# Side-chain replacements in a nanobody designed against GFA

The target was glutathione-dependent formaldehyde-activating GFA from Pseudomonadota.

Target sequence: MTQDYTGSCLCGAIAFELTGDIAAFFLCYCSRCRKGTGSAHAANLFAPDALIYWTRGAEHLRQYQHNNSRHCRSFCPTCASPMPQVQPDCIVIPAGCLDQVPEVPISAGICWSDRAKWVDGIAAADKTDGLPQNHSRR

Starting nanobody, numbered sequentially along the chain: DVQLQASGGGSVQAGGSLRLSCVASQNVSSLIFMGWYRQVPGSQRERVALIAHRRLIYAGSVEGRFTISRDNAKNSIYLQMNNLKPEDSAVYYCRAYDYRSYWGQGTQVTVSS

Co-folded model of the target and the binder:
């Protein structure tokens, strides 16, 4: 069943609507994905045969293709937000740019063996509501 | 590159069954997704079924009648097609995706009234 999504970059210069089925929601832990996001992984949705309509600012999009690798990023050059990558027969969507919660669960963590060692501590780390308290006592 | 070989097409009367097979040249468990598409002359290729890890997706017109499956040991996916209808007649193609799409040769399915 096809689903409708909206999304934008942080600064709002780029916005889109997307219609299609999500085939997979993967967290990729490879070094390229870590460098590309500056974080533990890239959280990507894969939407084959989906349609995207850029409601604002498509002309601002920039792309980076890393050599001859399959690593490609689309982003807003003003705010650096990752944006959907439109490939010939699949749209790859950074999960964080969507306004809705994806209707598919995380399918898997891929390239898991290449994860940064600190990733193993995420589940056990303290969780706070909002920013940490400015107290020195722990 | 991934090379794909599809087979199992044929002719069958309405209400019958067929099973398509697609063998990949590489480990199918390492692909982002695989699936089956079909095309009738004069139309665009349409998605029939996809498999990604443990997620299965079907076109509404085939849901409940077709089943996609994967056998990692044989580097294969399958499409079990039950209760076939004349409108299911098409050339069926398998697809693999790993940031690039790879397509198999088609296999003809013909369903007669």
């Amino acid at each position: 069943m096809t689903q409708d999504y909206t999304g934008s970059c942080l600064c709002g210069a780029i916005a889109f609507e997307l219609t299609g089925d999500i085939a997979a929601f993967f967290l990729c832990y490879c070094s390229r994905c870590r460098k590309g996001t500056g974080s533990a992984h890239a959280a990507n949705l894969f939407a084959p045969d989906a349609l995207i309509y850029w409601t604002r600012g498509a002309e601002h999009l920039r792309q980076y293709q890393h050599n001859n690798s399959r690593h490609c990023r689309s982003f807003c050059p003003t705010c650096a937000s990752p944006m959907p990558q439109v490939q010939p027969d699949c749209i790859v969507i950074p999960a964080g740019c969507l306004d809705q919660v994806p209707e598919v669960p995380i399918s898997a963590g891929i390239c898991w063996s290449d994860r940064a060692k600190w990733v193993d501590g995420i589940a056990a780390a303290d969780k706070t509501d909002g920013l940490p308290q400015n107290h020195s006592r722990r | 590159d991934v090379q794909l070989q599809a087979s199992g097409g044929g002719s069958v009367q309405a209400g019958g069954s067929l099973r398509l097979s697609c063998v990949a040249s590489q480990n199918v468990s390492s692909l982002i997704f695989m699936g089956w598409y079909r095309q009738v002359p004069g139309s665009q290729r349409e998605r029939v079924a996809l498999i990604a890890h443990r997620r299965l997706i079907y076109a509404g017109s085939v849901e409940g009648r077709f089943t996609i499956s994967r056998d990692n040991a044989k580097n294969s996916i399958y499409l079990q097609m039950n209760n076939l209808k004349p409108e299911d007649s098409a050339v069926y193609y398998c697809r693999a995706y790993d940031y690039r799409s790879y397509w198999g040769q088609g296999t003809q399915v013909t369903v007669s009234s």

No experimental data were used; all structures and effects on binding are computational predictions.

## 1. Ile32 to Ala, Leu50 to Tyr and Arg95 to Asn

The complex with the mutant carrying Ile32 to Ala, Leu50 to Tyr and Arg95 to Asn was predicted to be far weaker than the starting one. Originally, Ile32 in CDR1 lay against target Phe26 and Phe46, and Leu50 in CDR2 against target Pro48. Arg95 in CDR3 formed a salt bridge with target Asp49 and both packed against target Asp89 and hydrogen-bonded to its backbone.

The mutant could not be placed reliably on the target, so its contacts were unknown. Lost hydrophobic surface, crowding by tyrosine and lost positive charge were all plausible, inseparable causes. The starting design remained the current lead.

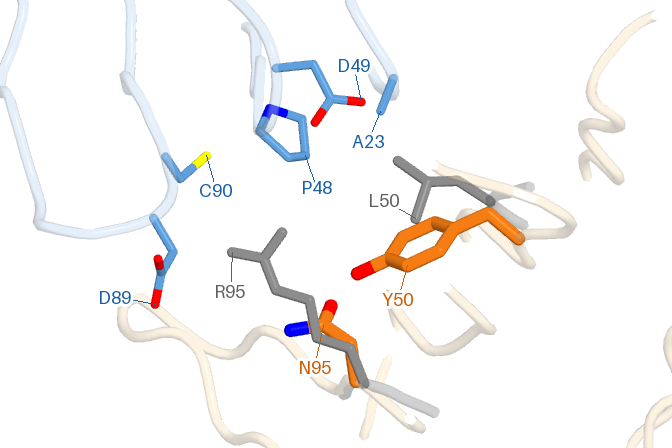
Binder replacements Arg95 to Asn and Leu50 to Tyr near target Pro48, Asp49 and Asp89, with old side chains in gray, new ones in orange and target residues in blue. These views use one predicted model apiece and draw its polar contacts as dashes; the text counts only contacts that most of the models share.

## 2. Tyr97 to Arg

Tyr97 to Arg, in CDR3, appeared detrimental to predicted binding and was discarded. Tyrosine had packed against target Phe46 and Cys90 and hydrogen-bonded to target Gln87. Arginine retained the Cys90 and Gln87 interactions and added a salt bridge to target Asp89, but no longer reached Phe46.

Binder Tyr99 also left Phe46, while binder Leu50 and the Arg47 hydrogen bond disengaged from target Pro48. The new charge pair apparently could not compensate for poorer coverage of this nonpolar surface.

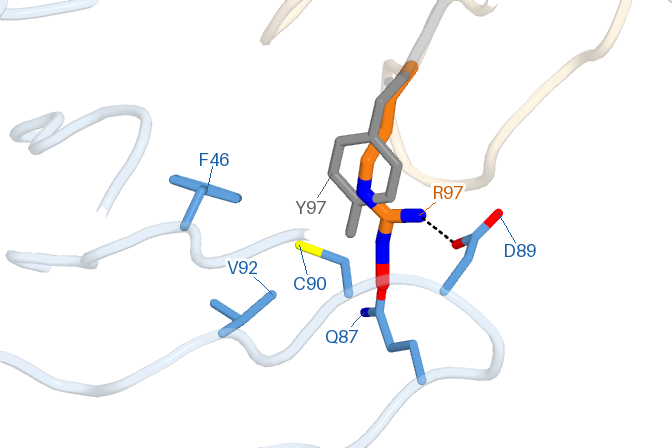
Binder Tyr97 to Arg, shown with target Phe46, Gln87, Asp89 and Cys90.

## 3. Ile57 to Met

The Ile57 to Met mutant, altered in CDR2, was predicted to bind more tightly and became the current lead. Both side chains rested on target Asp21 and Ala23. Elsewhere, binder Ser101 took up packing against target Asp89 as binder Arg95 gave it up.

The unchanged partners at position 57 did not explain the gain, although a flexible, unbranched methionine may have fitted them more closely.

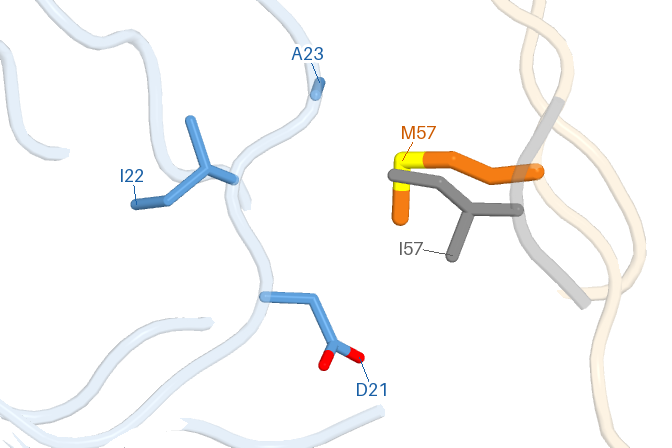
Binder Ile57 to Met, shown with target Asp21, Ile22 and Ala23.

## 4. Met57 to Leu, Tyr99 to Arg and Arg100 to Ile

Introducing Met57 to Leu, Tyr99 to Arg and Arg100 to Ile lowered the predicted affinity, and none was retained. Leu57 stayed on target Ala23 but lost Asp21. In CDR3, Tyr99 had covered target Phe46, Arg70 and Val92, whereas Arg99 met only Arg70, through packing and a hydrogen bond to its backbone. Arg100 had lacked a stable partner, and Ile100 merely grazed target Asp89.

Exchanging an aromatic ring for a positive charge beside a target arginine was a plausible cause, but the other replacements may have contributed.

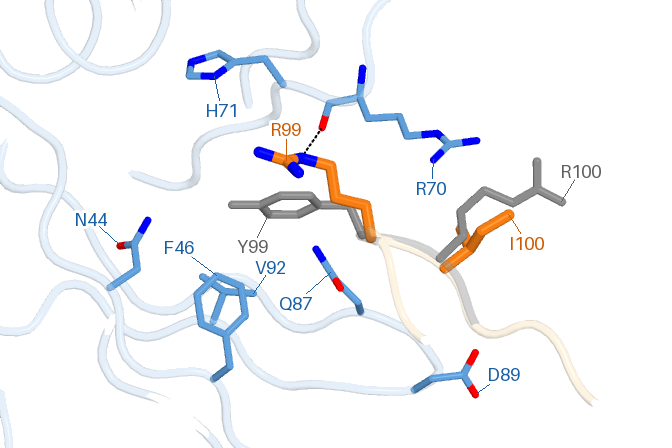
Binder Tyr99 to Arg and Arg100 to Ile, shown with target Phe46, Arg70, Asp89 and Val92.

## 5. Tyr97 to Met

The Tyr97 to Met change hurt predicted binding and was not kept. Methionine preserved the contact with target Cys90 but lost the packing on target Phe46 and the hydrogen bond to target Gln87. Binder Ser101 also moved off target Asp89.

Like arginine, methionine failed to engage Phe46. This suggested that position 97 needed a broad aromatic face, which a flexible hydrophobic chain could not supply.

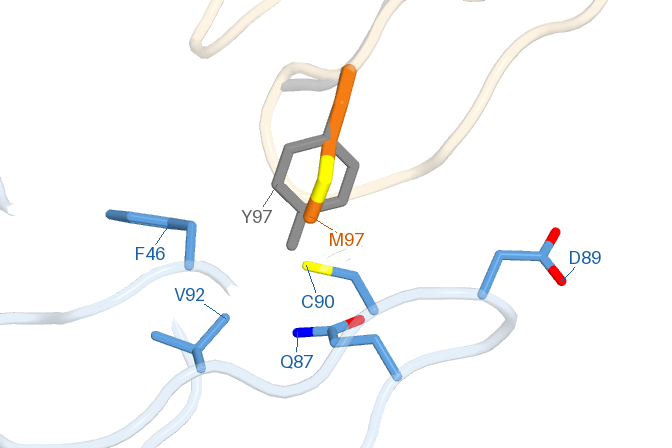
Binder Tyr97 to Met, shown with target Phe46, Gln87 and Cys90.

## 6. Ser101 to Asn

With Ser101 to Asn in CDR3, the modelled complex was tighter, and this mutant became the current lead. Serine had simply rested against target Asp89, whereas asparagine hydrogen-bonded to the backbone of target Pro88. Packing of binder Phe33 on target Cys90, and of binder Arg95 on Asp89, also returned.

The longer amide side chain probably reached polar groups on this target loop more readily than the short serine hydroxyl.

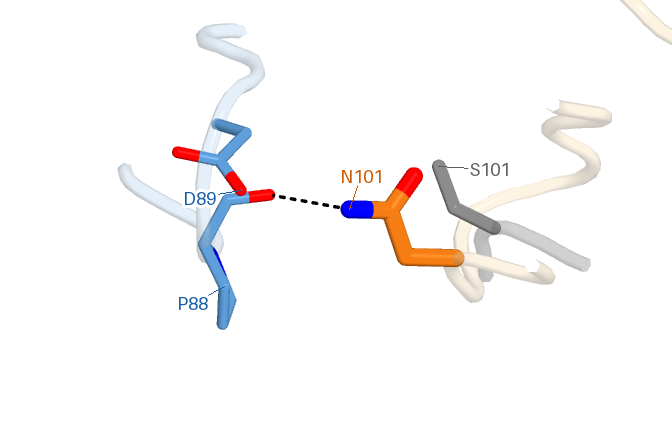
Binder Ser101 to Asn, shown with target Pro88 and Asp89.

## 7. Arg100 to Gly

Arg100 to Gly appeared inconsequential for predicted binding, and the current lead stood. Arginine had only brushed target Ser69, Arg70 and Gln87, and glycine remained in marginal contact with Arg70. Binder Asp98 lost its packing against Arg70 without evident cost.

Because the whole side chain could be removed, it probably contributed little to the interface.

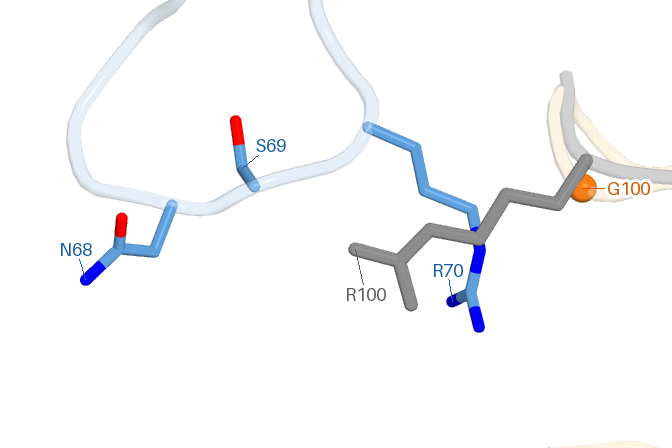
Binder Arg100 to Gly, shown with target Asn68, Ser69 and Arg70.

## 8. Phe33 to Leu

The Phe33 to Leu mutant, altered in CDR1, was predicted to bind more loosely and was set aside. Phenylalanine had spanned target Pro48 and Cys90, whereas leucine touched only Pro48.

Both side chains were hydrophobic, so the loss more likely reflected the smaller reach and different shape of leucine.

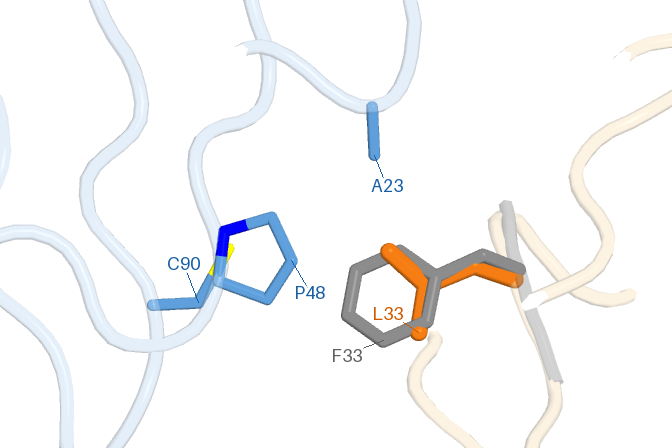
Binder Phe33 to Leu, shown with target Ala23, Pro48 and Cys90.

## 9. Arg100 to Asn

Introducing Arg100 to Asn left the computed affinity essentially unchanged, and it was not adopted. The faint contacts of arginine with target Ser69, Arg70 and Gln87 gave way to an equally faint one with Arg70 alone.

Together with the glycine result, this suggested that neither charge nor length mattered much at this peripheral position.

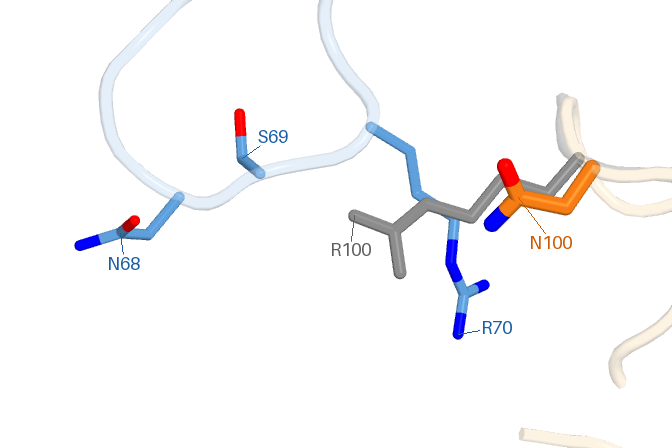
Binder Arg100 to Asn, shown with target Asn68, Ser69 and Arg70.

## 10. Leu50 to Ile

The Leu50 to Ile change was neutral for predicted binding, so leucine stayed. Leucine had packed against target Pro48, while isoleucine left that residue and only skimmed target Ala23.

The lost contact carried no clear penalty, perhaps because binder Phe33 also covered Pro48.

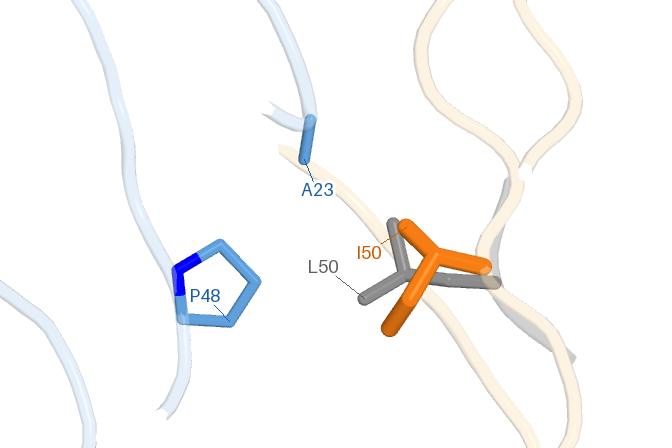
Binder Leu50 to Ile, shown with target Ala23 and Pro48.

## 11. Tyr99 to Phe

The complex with the Tyr99 to Phe mutant was predicted to be about as tight as that with the current lead, which was kept. Phenylalanine reproduced the packing of tyrosine against target Phe46, Arg70 and Val92.

The hydroxyl therefore seemed dispensable. The ring alone could lie against the nonpolar residues and along the arginine side chain.

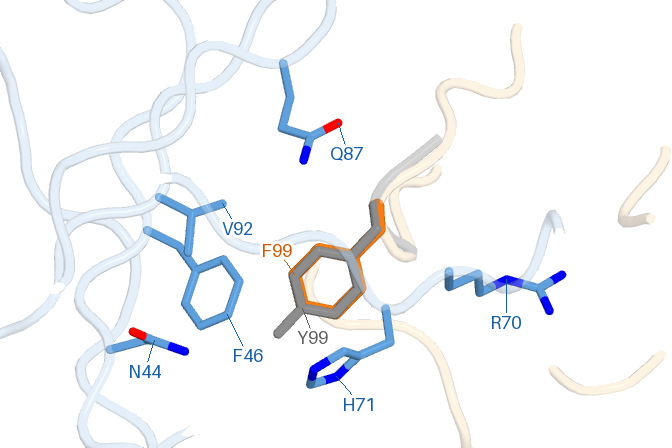
Binder Tyr99 to Phe, shown with target Phe46, Arg70 and Val92.

## 12. Asp98 to Trp

Asp98 to Trp, in CDR3, appeared harmful to modelled binding and was discarded. Aspartate had packed against target Arg70 and formed a salt bridge with it, whereas tryptophan hardly touched it. The neighbouring binder Tyr99 also lost contact with target Val92.

The bulky indole apparently offered Arg70 no useful substitute for a compact polar partner.

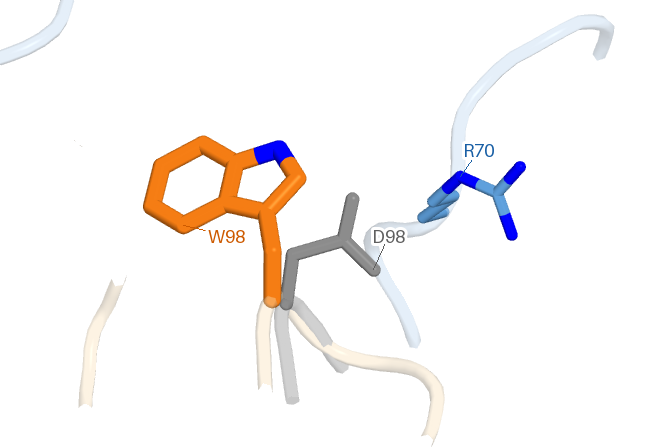
Binder Asp98 to Trp, shown with target Arg70.

## 13. Leu31 to Phe, Tyr97 to Trp and Arg100 to Gly

The mutant combining Leu31 to Phe, Tyr97 to Trp and Arg100 to Gly was predicted to bind more tightly and became the current lead, with all three replacements carried forward. Position 31 in CDR1 had no stable target contact before or after, and position 100 lost its marginal ones.

Trp97 kept the packing on target Phe46 and Cys90. In place of the tyrosine hydrogen bond to target Gln87, it packed against that residue and hydrogen-bonded to the backbone of target Pro88. Binder Tyr99 gained contact with Gln87, binder Asn101 exchanged its Pro88 hydrogen bond for packing, and binder Arg95 stopped packing on target Asp89.

Tryptophan, with its larger aromatic face and ring NH donor, was the likeliest contributor, since Gly100 alone had been neutral. It was not tested separately, however, and an indirect effect of Phe31 remained possible.

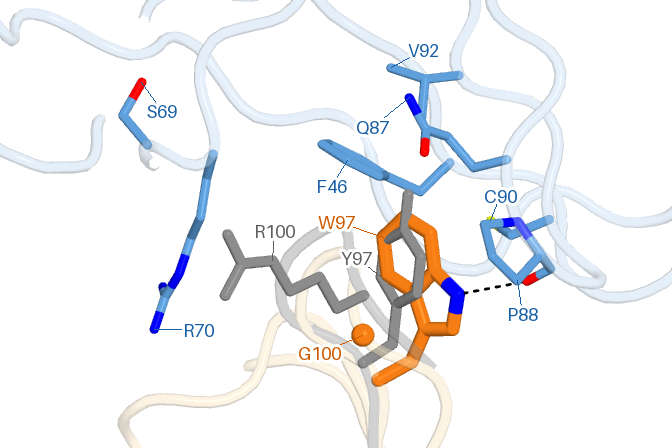
Binder Tyr97 to Trp and Arg100 to Gly, shown with target Phe46, Arg70, Gln87, Pro88 and Cys90.

## 14. Arg95 to Asn, Asp98 to Asn and Tyr99 to Arg

Introducing Arg95 to Asn, Asp98 to Asn and Tyr99 to Arg sharply reduced the predicted affinity, and the current lead stood. Asn95 lost the salt bridge to target Asp49 and the hydrogen bond to the target Asp89 backbone. Asn98 replaced the salt bridge to target Arg70 with a hydrogen bond from its own backbone. Arg99 stayed on target Arg70 and Gln87 and hydrogen-bonded to Gln85, but abandoned Phe46 and Val92.

In the binder framework, Tyr37 separated from target Asp49, and Arg47 lost its salt bridge to target Asp21. New contacts from binder Arg55 to target Ala23 and binder Tyr102 to Arg70 did not compensate. Both mutants containing Asn95 fared very poorly, which implicated the loss of Arg95 without isolating it.

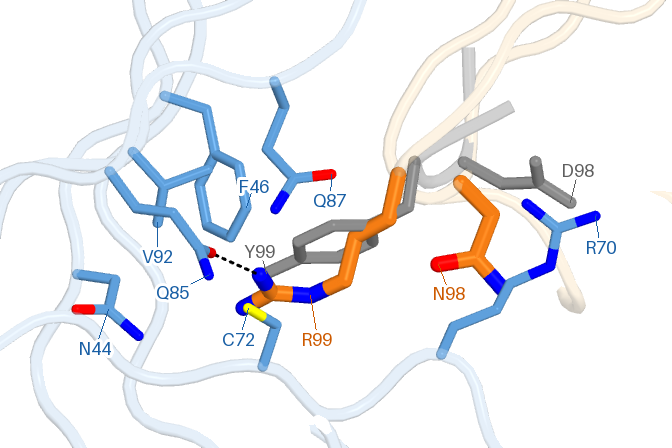
Binder Tyr99 to Arg and Asp98 to Asn, shown with target Phe46, Arg70, Gln85, Gln87 and Val92.

## 15. Phe33 to Val

The Phe33 to Val change weakened predicted binding and was not retained. Valine kept the contact with target Pro48 but fell short of target Cys90, and binder Arg55 lost a hydrogen bond to the backbone of target Ala23.

The result matched that for leucine, supporting the inference that smaller aliphatic side chains underfilled this site.

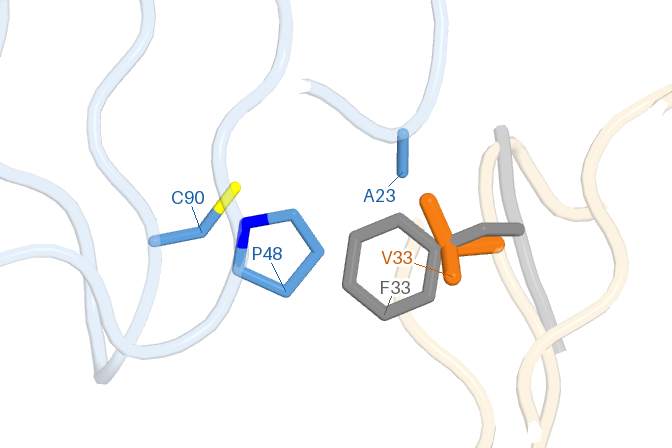
Binder Phe33 to Val, shown with target Ala23, Pro48 and Cys90.

## 16. Ile32 to Val

With Ile32 to Val, the modelled complex was about as tight as before, and isoleucine was kept. Isoleucine had touched target Phe26 and Phe46, while the shorter valine reached only Phe46.

The Phe26 contact seemed expendable at this position, possibly because binder His53 also lay against that ring.

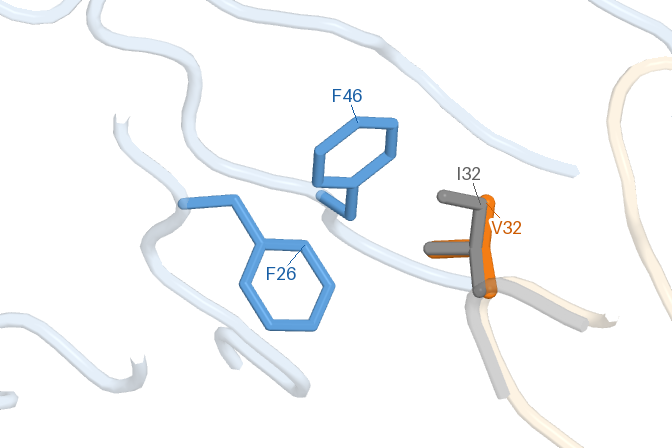
Binder Ile32 to Val, shown with target Phe26 and Phe46.

## 17. Asp98 to Ser

Asp98 to Ser appeared to make little difference to predicted binding and was not adopted. Serine replaced the salt bridge and packing at target Arg70 with a hydrogen bond, and binder Tyr99 lost contact with target Val92.

The tryptophan mutant had also lost Val92, so that loss alone was unlikely to explain its poorer result. A small polar partner for Arg70 seemed sufficient, even without a negative charge.

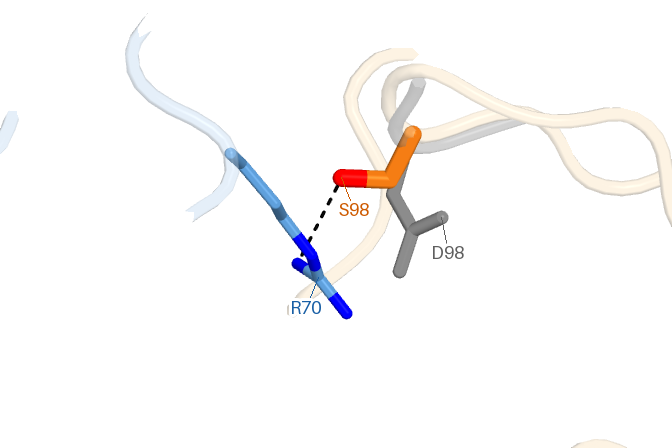
Binder Asp98 to Ser, shown with target Arg70.

## Final design and requirements of the target

The best design was mutant 13, which carried Leu31 to Phe, Ile57 to Met, Tyr97 to Trp, Arg100 to Gly and Ser101 to Asn. It had a confidently modelled interface and was predicted to bind far better than the starting nanobody.

Final sequence: DVQLQASGGGSVQAGGSLRLSCVASQNVSSFIFMGWYRQVPGSQRERVALIAHRRLMYAGSVEGRFTISRDNAKNSIYLQMNNLKPEDSAVYYCRAWDYGNYWGQGTQVTVSS

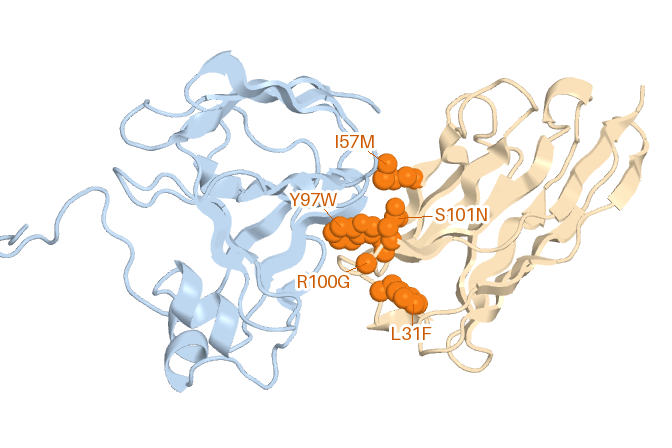
The final complex, with the target in pale blue, the binder in pale orange and the side chains that differ from the start as orange spheres.

The predictions favored aromatic coverage of the target surface formed by Phe46, Pro48, Cys90 and Val92. On the binder, this meant phenylalanine at 33, tryptophan or tyrosine at 97, and tyrosine or phenylalanine at 99. Flanking positions tolerated close aliphatic substitutes: isoleucine or valine at 32, and leucine or isoleucine at 50. Methionine was preferred at 57, against target Asp21, Ile22 and Ala23.

Around this core, the models paired target Asp21 and Asp49 with binder Arg47, and Asp49 also with binder Tyr37 and Arg95, although none of these positions was varied alone. They favored asparagine at 101, which in the final model packed on target Pro88 and hydrogen-bonded to Asp89, and aspartate or serine at 98, facing target Arg70. Position 100 made few demands.

The predictions disfavored smaller aliphatic residues at 33, arginine or methionine at 97, and tryptophan at 98. On the weaker evidence of combined replacements, they also argued against removing Arg95 or placing arginine at 99.